Student: Which surface does this 66-residue minibinder cover on its target, a GntR family transcriptional regulator from Yersiniaceae?

Target: MVYAEVVKFLRDRVNSLEYKVGDIFPSEQKLAIALNISRNTLRKAMTVLVDEGLLEKRHGSGTYIRNKNIQPNISALKSFSENAQQAGKNCTSKVLKFMVIKSDANISSQLRIKNGDQVYYIRRLRFIDDKPVQLEDTWMSVALFPDLSLRDMVNSKFAYIELNCGMTIAGCYETFMPIIPDKEVANLLKISPREPALQLTTQAIDIKGVHLDYSLLTSNVHEFRVKYFWPRQRPENNSP

Starting binder: MDEEKKRIVIAFIVEYIYKRYGLDVEIKLKFEGDTVIANITDKKTGKWQQLTILNTDFFIDLLLNH

Predicted starting complex, target first:
Amino acid sequence: MVYAEVVKFLRDRVNSLEYKVGDIFPSEQKLAIALNISRNTLRKAMTVLVDEGLLEKRHGSGTYIRNKNIQPNISALKSFSENAQQAGKNCTSKVLKFMVIKSDANISSQLRIKNGDQVYYIRRLRFIDDKPVQLEDTWMSVALFPDLSLRDMVNSKFAYIELNCGMTIAGCYETFMPIIPDKEVANLLKISPREPALQLTTQAIDIKGVHLDYSLLTSNVHEFRVKYFWPRQRPENNSP
Amino acid sequence: MDEEKKRIVIAFIVEYIYKRYGLDVEIKLKFEGDTVIANITDKKTGKWQQLTILNTDFFIDLLLNH
Repeated sequence: MVYAEVVKFLRDRVNSLEYKVGDIFPSEQKLAIALNISRNTLRKAMTVLVDEGLLEKRHGSGTYIRNKNIQPNISALKSFSENAQQAGKNCTSKVLKFMVIKSDANISSQLRIKNGDQVYYIRRLRFIDDKPVQLEDTWMSVALFPDLSLRDMVNSKFAYIELNCGMTIAGCYETFMPIIPDKEVANLLKISPREPALQLTTQAIDIKGVHLDYSLLTSNVHEFRVKYFWPRQRPENNSP
Repeated sequence: MDEEKKRIVIAFIVEYIYKRYGLDVEIKLKFEGDTVIANITDKKTGKWQQLTILNTDFFIDLLLNH
């Protein structure tokens, strides 16, 4: 990888939805191995992100997400990105469930494992400024991830997969679908059970084609900032 | 799908992807009835995403009313 490509890759990782402010970021050693580049090249690239204020090195503890950038380079989207308060908002998570269960036919099919194989079932509730915005249900193979812990899920599932397990995520399948949530989900998200929510189904795939997880994310619509994609509703909208 | 609805879906996909990958991506869209499929590739890393939106009319109504 060319040095500029390494910097771009790391910046995109920092700014992805898998990390929030305060999360631990992978170490220089683990990233250098994962990307098959020299430690000196990676250290220089990480220093760029530290200098930009995206990462923070804490002596003896590691590197952490300090801030996230709004991407500045598309003029038509700048008006939507004026709400840069996203990048500075307090994002937290709470693990509501963490258990081992036997997979059913749907879960086993999504993970490409045998029906009845053991899976972790993890339920997380994500908050922005202490308001619940997203409920995540995740299933992961116990056989593939035998040492997965509660702390790994609190910190970063993505970091656990890539750094502790040495896997490289190649891509993902994502499907959006509006749903009417059940009462439990509506209560957790603090929305009316008659109010629609947005469900996202995801599957991460590594470079060898291995299915790494299966997740259902249920969100209230405000998380996706629908108001910022649509022209402001002003009386002067006088289209014929 | 009419042109106004296509524009809204494209704007959503662009903003969603922009926040995750920045502008250095290739996006290929396919509109099939009430389903939209976006294939996204990071031009530098080759990392890919396939994003599907089911029930696009209802999805758009949800976005516009919130």

Tutor: The binder's third strand pairs with the target's backbone from Ala170 to Phe176, while its two helices cover a hydrophobic patch including target Phe176, Leu198, Val221, Phe224 and Phe229. All structures and binding effects here are computational predictions, not measurements.

Student: Binder Leu63, in the second helix, only grazes target Val221. Would skipping L63A mean missing a better binder?

Tutor: No, predicted binding declines. The binder shifts, and Ala63 meets target Phe229, but binder Ile53 and Leu62 lose contacts. Alanine may be too small to seat this helix.

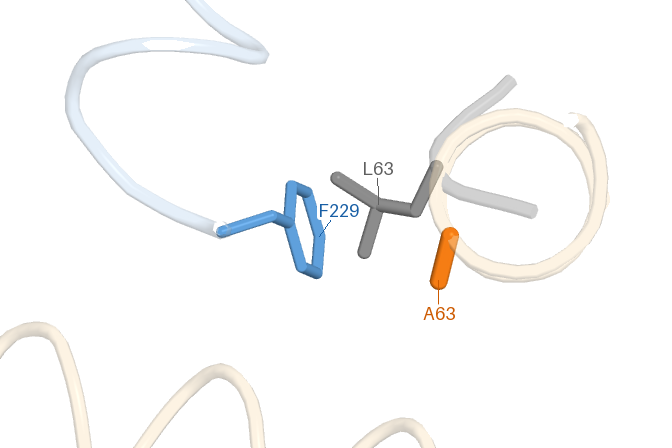
L63A beside target Phe229, with the old side chain gray, the new one orange and target residues blue. Here and below, any dashes link polar atoms that lie close in one sampled model; a bond that most other predictions lack is treated as absent in the text.

Student: Binder Leu62 rests against target Pro196 and Val221. What's the likely effect of L62G?

Tutor: Likely a large loss in binding, with no reliable placement of the binder. Glycine removes the hydrophobic side chain and probably destabilizes the helix.

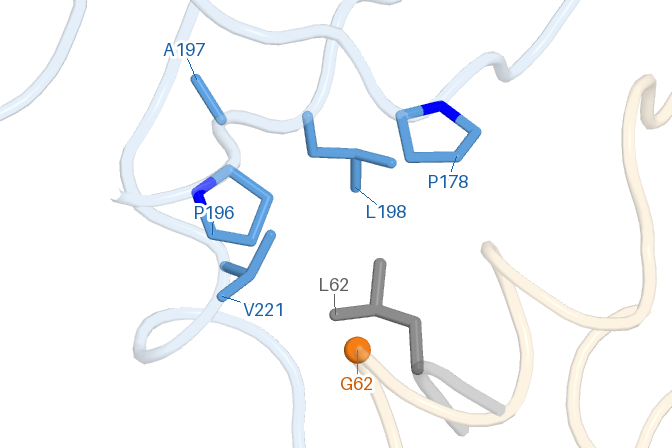
L62G with target Pro196, Leu198 and Val221.

Student: Binder Glu4 and Gly22 lack steady contacts, while Thr52 pairs with the backbone of target Glu174 and Phe176 and touches Thr175. Is E4Y/G22S/T52Y a good idea or a bad one?

Tutor: Bad; modelled binding drops. Tyr52 keeps threonine's contacts, Tyr4 grazes target Pro231, and Ser22 finds no partner. The pose shifts, but the contacts don't explain the loss.

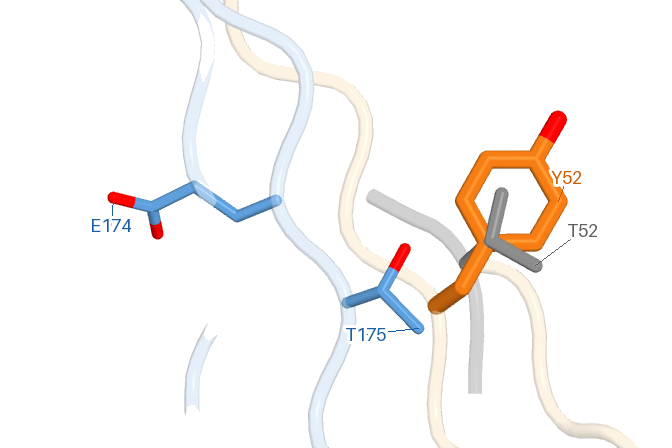
T52Y with target Glu174 and Thr175.

Student: Binder Lys19, in the first helix, has no steady partner. Does the K19D variant hold on more tightly?

Tutor: Yes, by prediction, so it becomes the working design. Asp19 hydrogen-bonds to target Tyr228 and lies against it. The short carboxylate, a good hydrogen-bond acceptor, probably gives this helix another anchor.

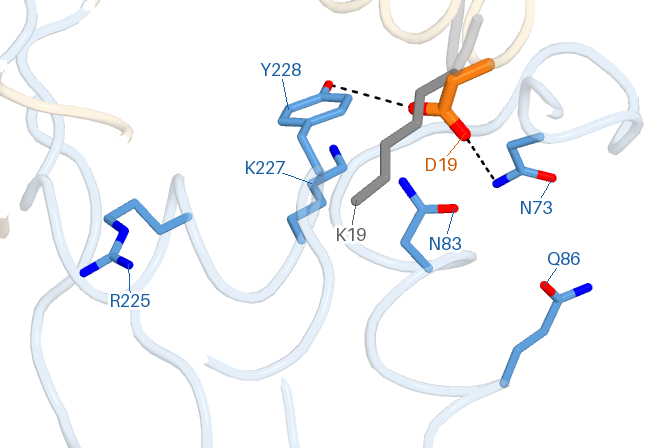
K19D with target Arg225, Lys227 and Tyr228.

Student: Binder Phe12 nestles among target Phe176, Phe224 and Phe229, and binder Leu62 now touches target Pro178 and Pro196. Does F12R/L62F gain or lose affinity?

Tutor: It loses a great deal of predicted affinity. The binder docks differently, with Arg12 unengaged and Phe62 on target Leu198 and Val221. A charge probably suits that aromatic cluster poorly, though either swap could contribute.

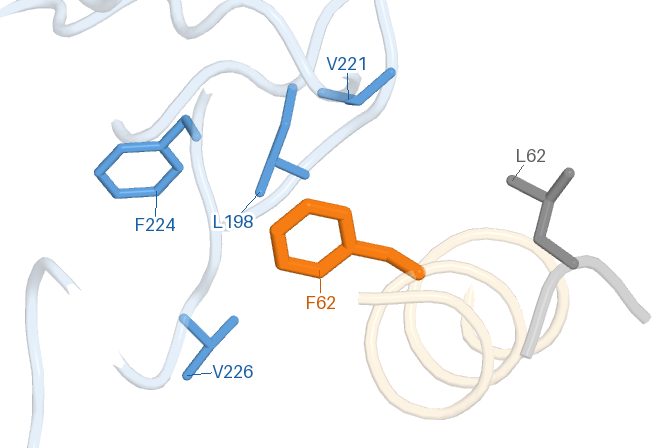
L62F with target Leu198, Val221 and Phe224.

Student: On the binder's pairing strand, Gln49 touches target Cys172 and hydrogen-bonds to Glu174, while Leu54 lies on target Thr175 and Met177. Does Q49K/L54K improve complementarity?

Tutor: No, computed binding is about the same, so neither is kept. Lys49 retains only target Cys172. Lys54 preserves leucine's packing, presumably through its long carbon stem, and its backbone bond to target Phe176.

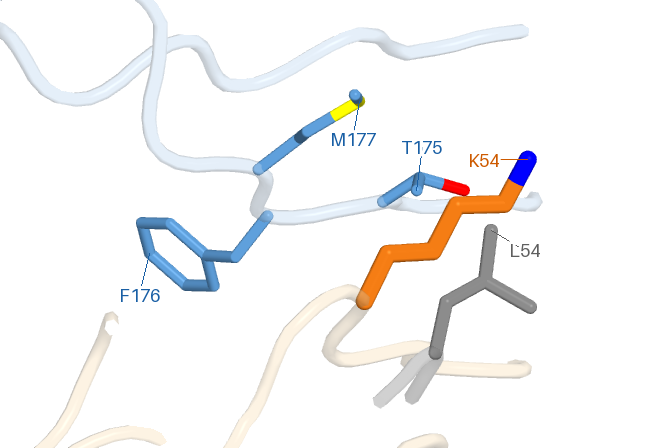
L54K with target Thr175, Phe176 and Met177.

Student: Binder Arg20 forms a salt bridge with target Glu174. If I drop R20N from the panel, do I miss a better binder?

Tutor: No, binding is expected to decline. Asn20 merely brushes target Tyr228. Short and neutral, it cannot form the bridge, and a new hydrogen bond from binder Tyr21 to target Glu174 apparently doesn't compensate.

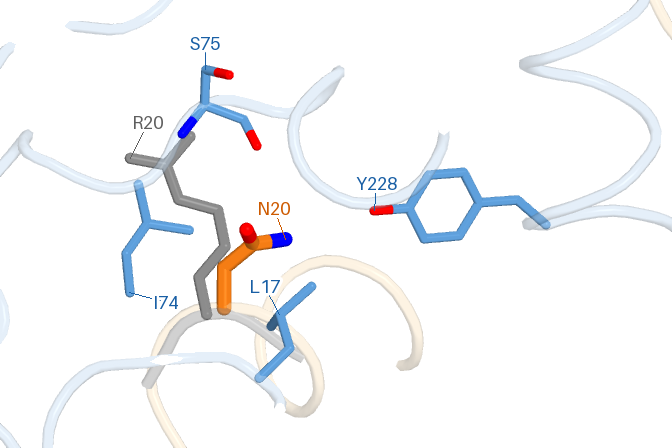
R20N with target Ile74, Ser75 and Tyr228.

Student: Binder Gln49 bonds to target Glu174, Leu51 touches target Glu174 and Phe176, and Ile53 also meets that phenylalanine. What should I expect from Q49R/L51M/I53F?

Tutor: Likely a loss in binding. Met51 and Phe53 keep the same partners, but Arg49 loses target Glu174, and binder Phe12 comes off target Phe176. The bulkier strand may displace the first helix.

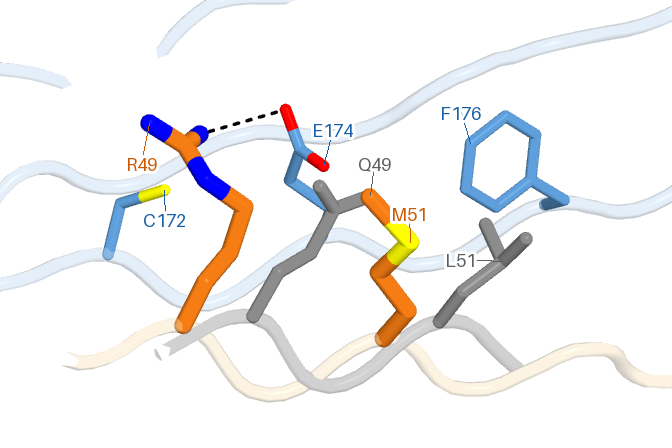
L51M and Q49R with target Cys172, Glu174 and Phe176.

Student: Binder Glu15 touches target Pro72, and Asp19 holds target Tyr228. Binder Leu63 now meets target Phe224 and Phe229, with a backbone hydrogen bond to Arg225. Is E15N/D19K/L63F good or bad for binding?

Tutor: Bad; predicted binding falls sharply, and no trustworthy pose emerges. Losing the aspartate anchor and crowding position 63 are plausible causes, but they can't be separated.

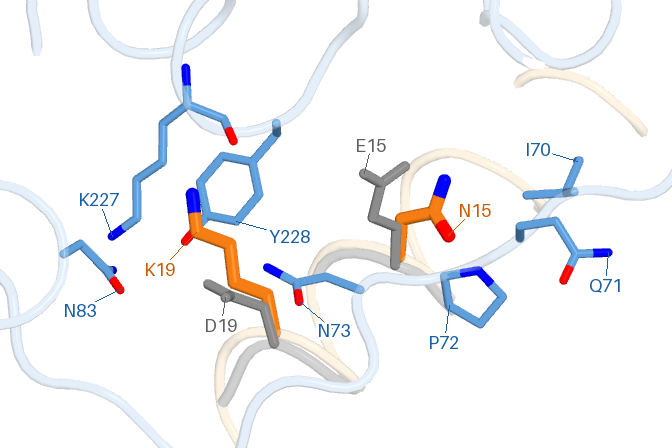
D19K and E15N laid onto the earlier pose, with target Pro72, Lys227 and Tyr228.

Student: Starting from those same contacts of binder Glu15 and Leu63, does E15Y/L63I grip more tightly?

Tutor: Seemingly not; its modelled grip loosens greatly. Tyr15 spreads over target Pro72, Asn73 and Ile74, while Ile63 keeps both phenylalanines but loses the bond to target Arg225. Binder Tyr16 and Asp19 leave target Tyr228, which probably outweighs the added packing.

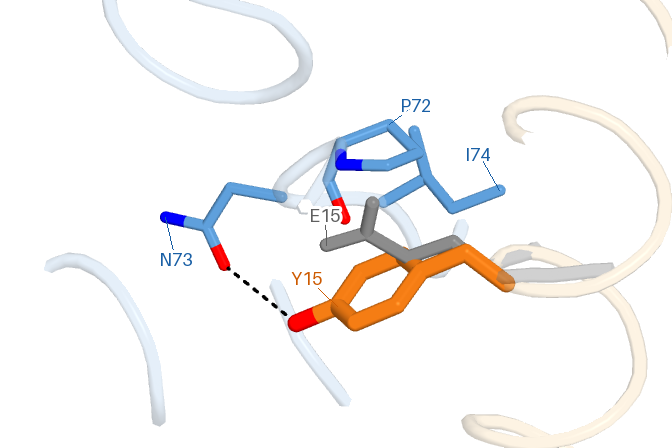
E15Y with target Pro72, Asn73 and Ile74.

Student: E15N/R20K/L63M changes those two again, plus binder Arg20, the partner of target Glu174. Does it gain or lose affinity?

Tutor: It gains predicted affinity and becomes the working design. Asn15 hydrogen-bonds to the backbone of target Tyr228, and Lys20 keeps the salt bridge. Met63 reaches target Leu198, Val221, Phe224, Arg225 and Phe229. Flexible methionine may fill this hollow better, though no swap can take sole credit.

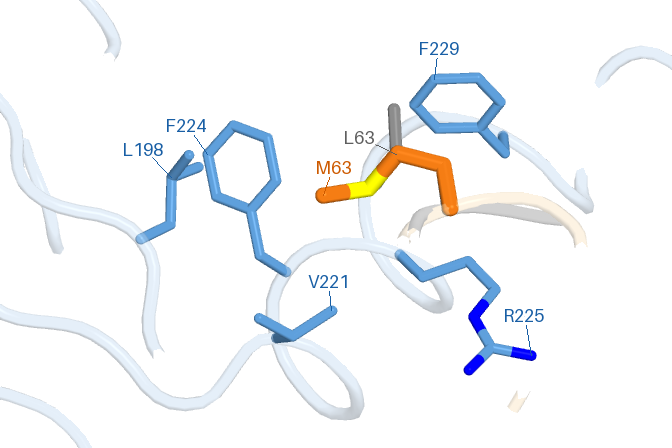
L63M with target Leu198, Val221, Phe224, Arg225 and Phe229.

Student: With binder Met63 occupying that hollow, does M63A improve complementarity?

Tutor: No, computed binding worsens. Ala63 touches only target Phe229. This lone swap suggests that methionine's reach matters.

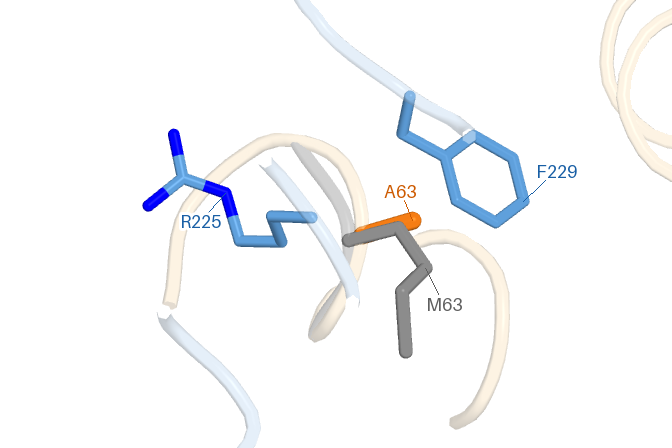
M63A with target Arg225 and Phe229.

Student: Binder Asp19 bonds to target Tyr228. In the binder's loops, Leu23 has no steady contact and His66 skims target Glu195 and Arg225. Would omitting D19A/L23P/H66N cost me a better binder?

Tutor: No, predicted binding weakens. Ala19 only grazes target Lys78, and neither loop residue engages. Binder Phe12 loses target Tyr228, while Phe59 and Met63 lose target Phe229. The missing aspartate may be responsible, though proline could also distort its loop.

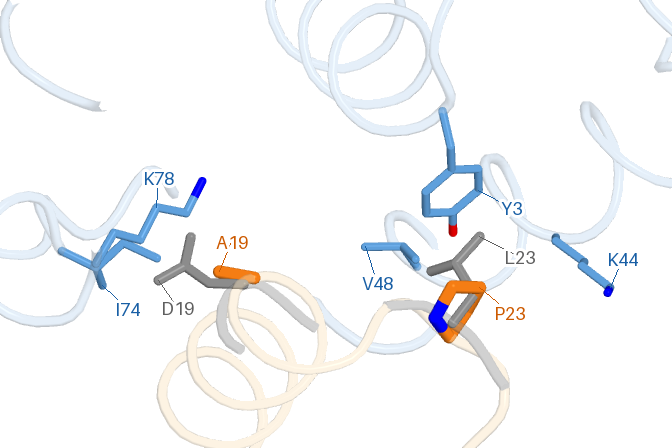
D19A and L23P with target Tyr3, Lys44, Val48, Ile74 and Lys78.

Student: Binder Leu62 currently sits on target Pro196 and Val221. What's the likely effect of L62W?

Tutor: Likely a loss in binding, although Trp62 adds target Pro178, Ala197 and Leu198 to those contacts. The binder shifts, and its Tyr16 stops packing against target Glu174. The large ring may disturb the fit elsewhere, so more contact need not help.

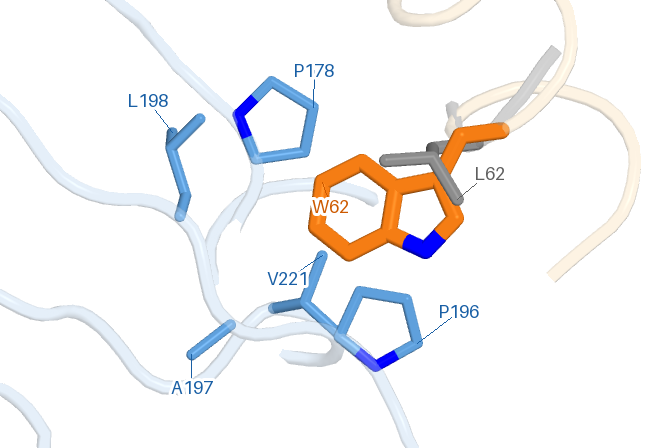
L62W with target Pro178, Pro196, Ala197, Leu198 and Val221.

Student: Binder Met63 spans the hollow between target Leu198 and Phe229. Is M63V a good idea or a bad one?

Tutor: Bad; expected affinity drops. Val63 keeps target Phe229 and the backbone bond to Arg225 but loses the other packing, and binder Asp19 loses its hydrogen bond to target Tyr228. Like alanine, valine is probably too short.

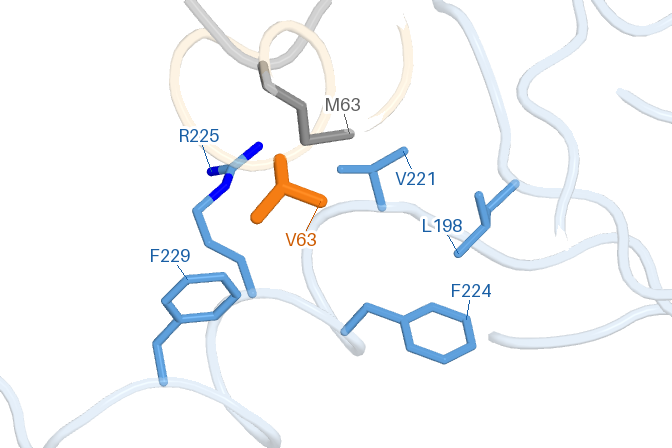
M63V with target Leu198, Val221, Phe224, Arg225 and Phe229.

Student: Binder Gln50 pairs with the backbone of target Cys172 and Glu174 and leans on Tyr173, while binder Asn65 has no steady partner. Does Q50V/N65K hold on more tightly?

Tutor: Yes, the prediction improves, and both swaps are kept. Val50 makes the same contacts, Lys65 brushes target Arg225, and binder Ile8 reaches target Phe229. Valine favors strands and may steady the pairing, but neither swap is tested alone.

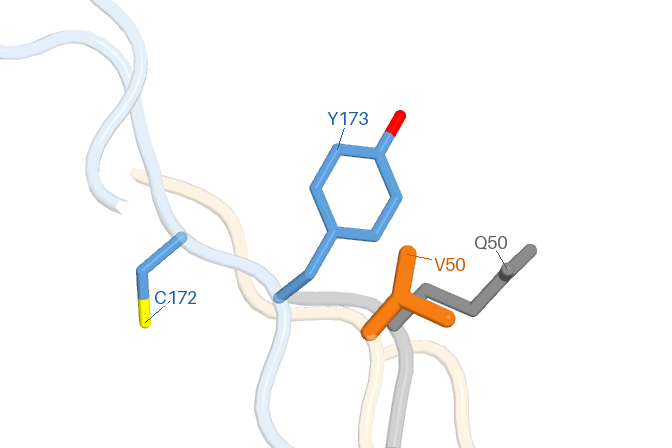
Q50V with target Cys172 and Tyr173.

Student: Which design comes out best overall?

Tutor: The one carrying E15N/K19D/R20K/Q50V/L63M/N65K. It is predicted to bind far better than the start, with a confidently modelled interface.

Its sequence: MDEEKKRIVIAFIVNYIYDKYGLDVEIKLKFEGDTVIANITDKKTGKWQVLTILNTDFFIDLMLKH

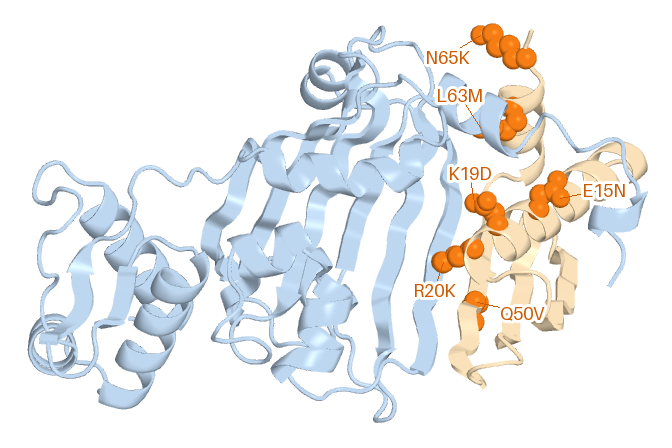
The final complex, with the target pale blue, the binder pale orange and side chains that differ from the start as orange spheres.

Student: So what does this target want from a binder?

Tutor: The predictions favor a strand whose residues 48, 50, 52 and 54 pair with the target's backbone, with Trp48 and Val50 against target Tyr173. On the binder's first helix, they favor aromatic Phe12 among the target's phenylalanines, Asp19 beside target Tyr228 and Lys227, and Tyr16 plus a positive residue at 20 facing target Glu174. On the second helix, they favor Phe59 on the hydrophobic patch, medium-sized leucine at 62 and long, flexible methionine at 63.

They disfavor glycine or tryptophan at binder position 62, short side chains at 63 and losing the salt bridge at 20. Less certainly, since the swaps come in groups, they also argue against a charge at 12, removing Asp19 or adding bulk at 49, 51 and 53.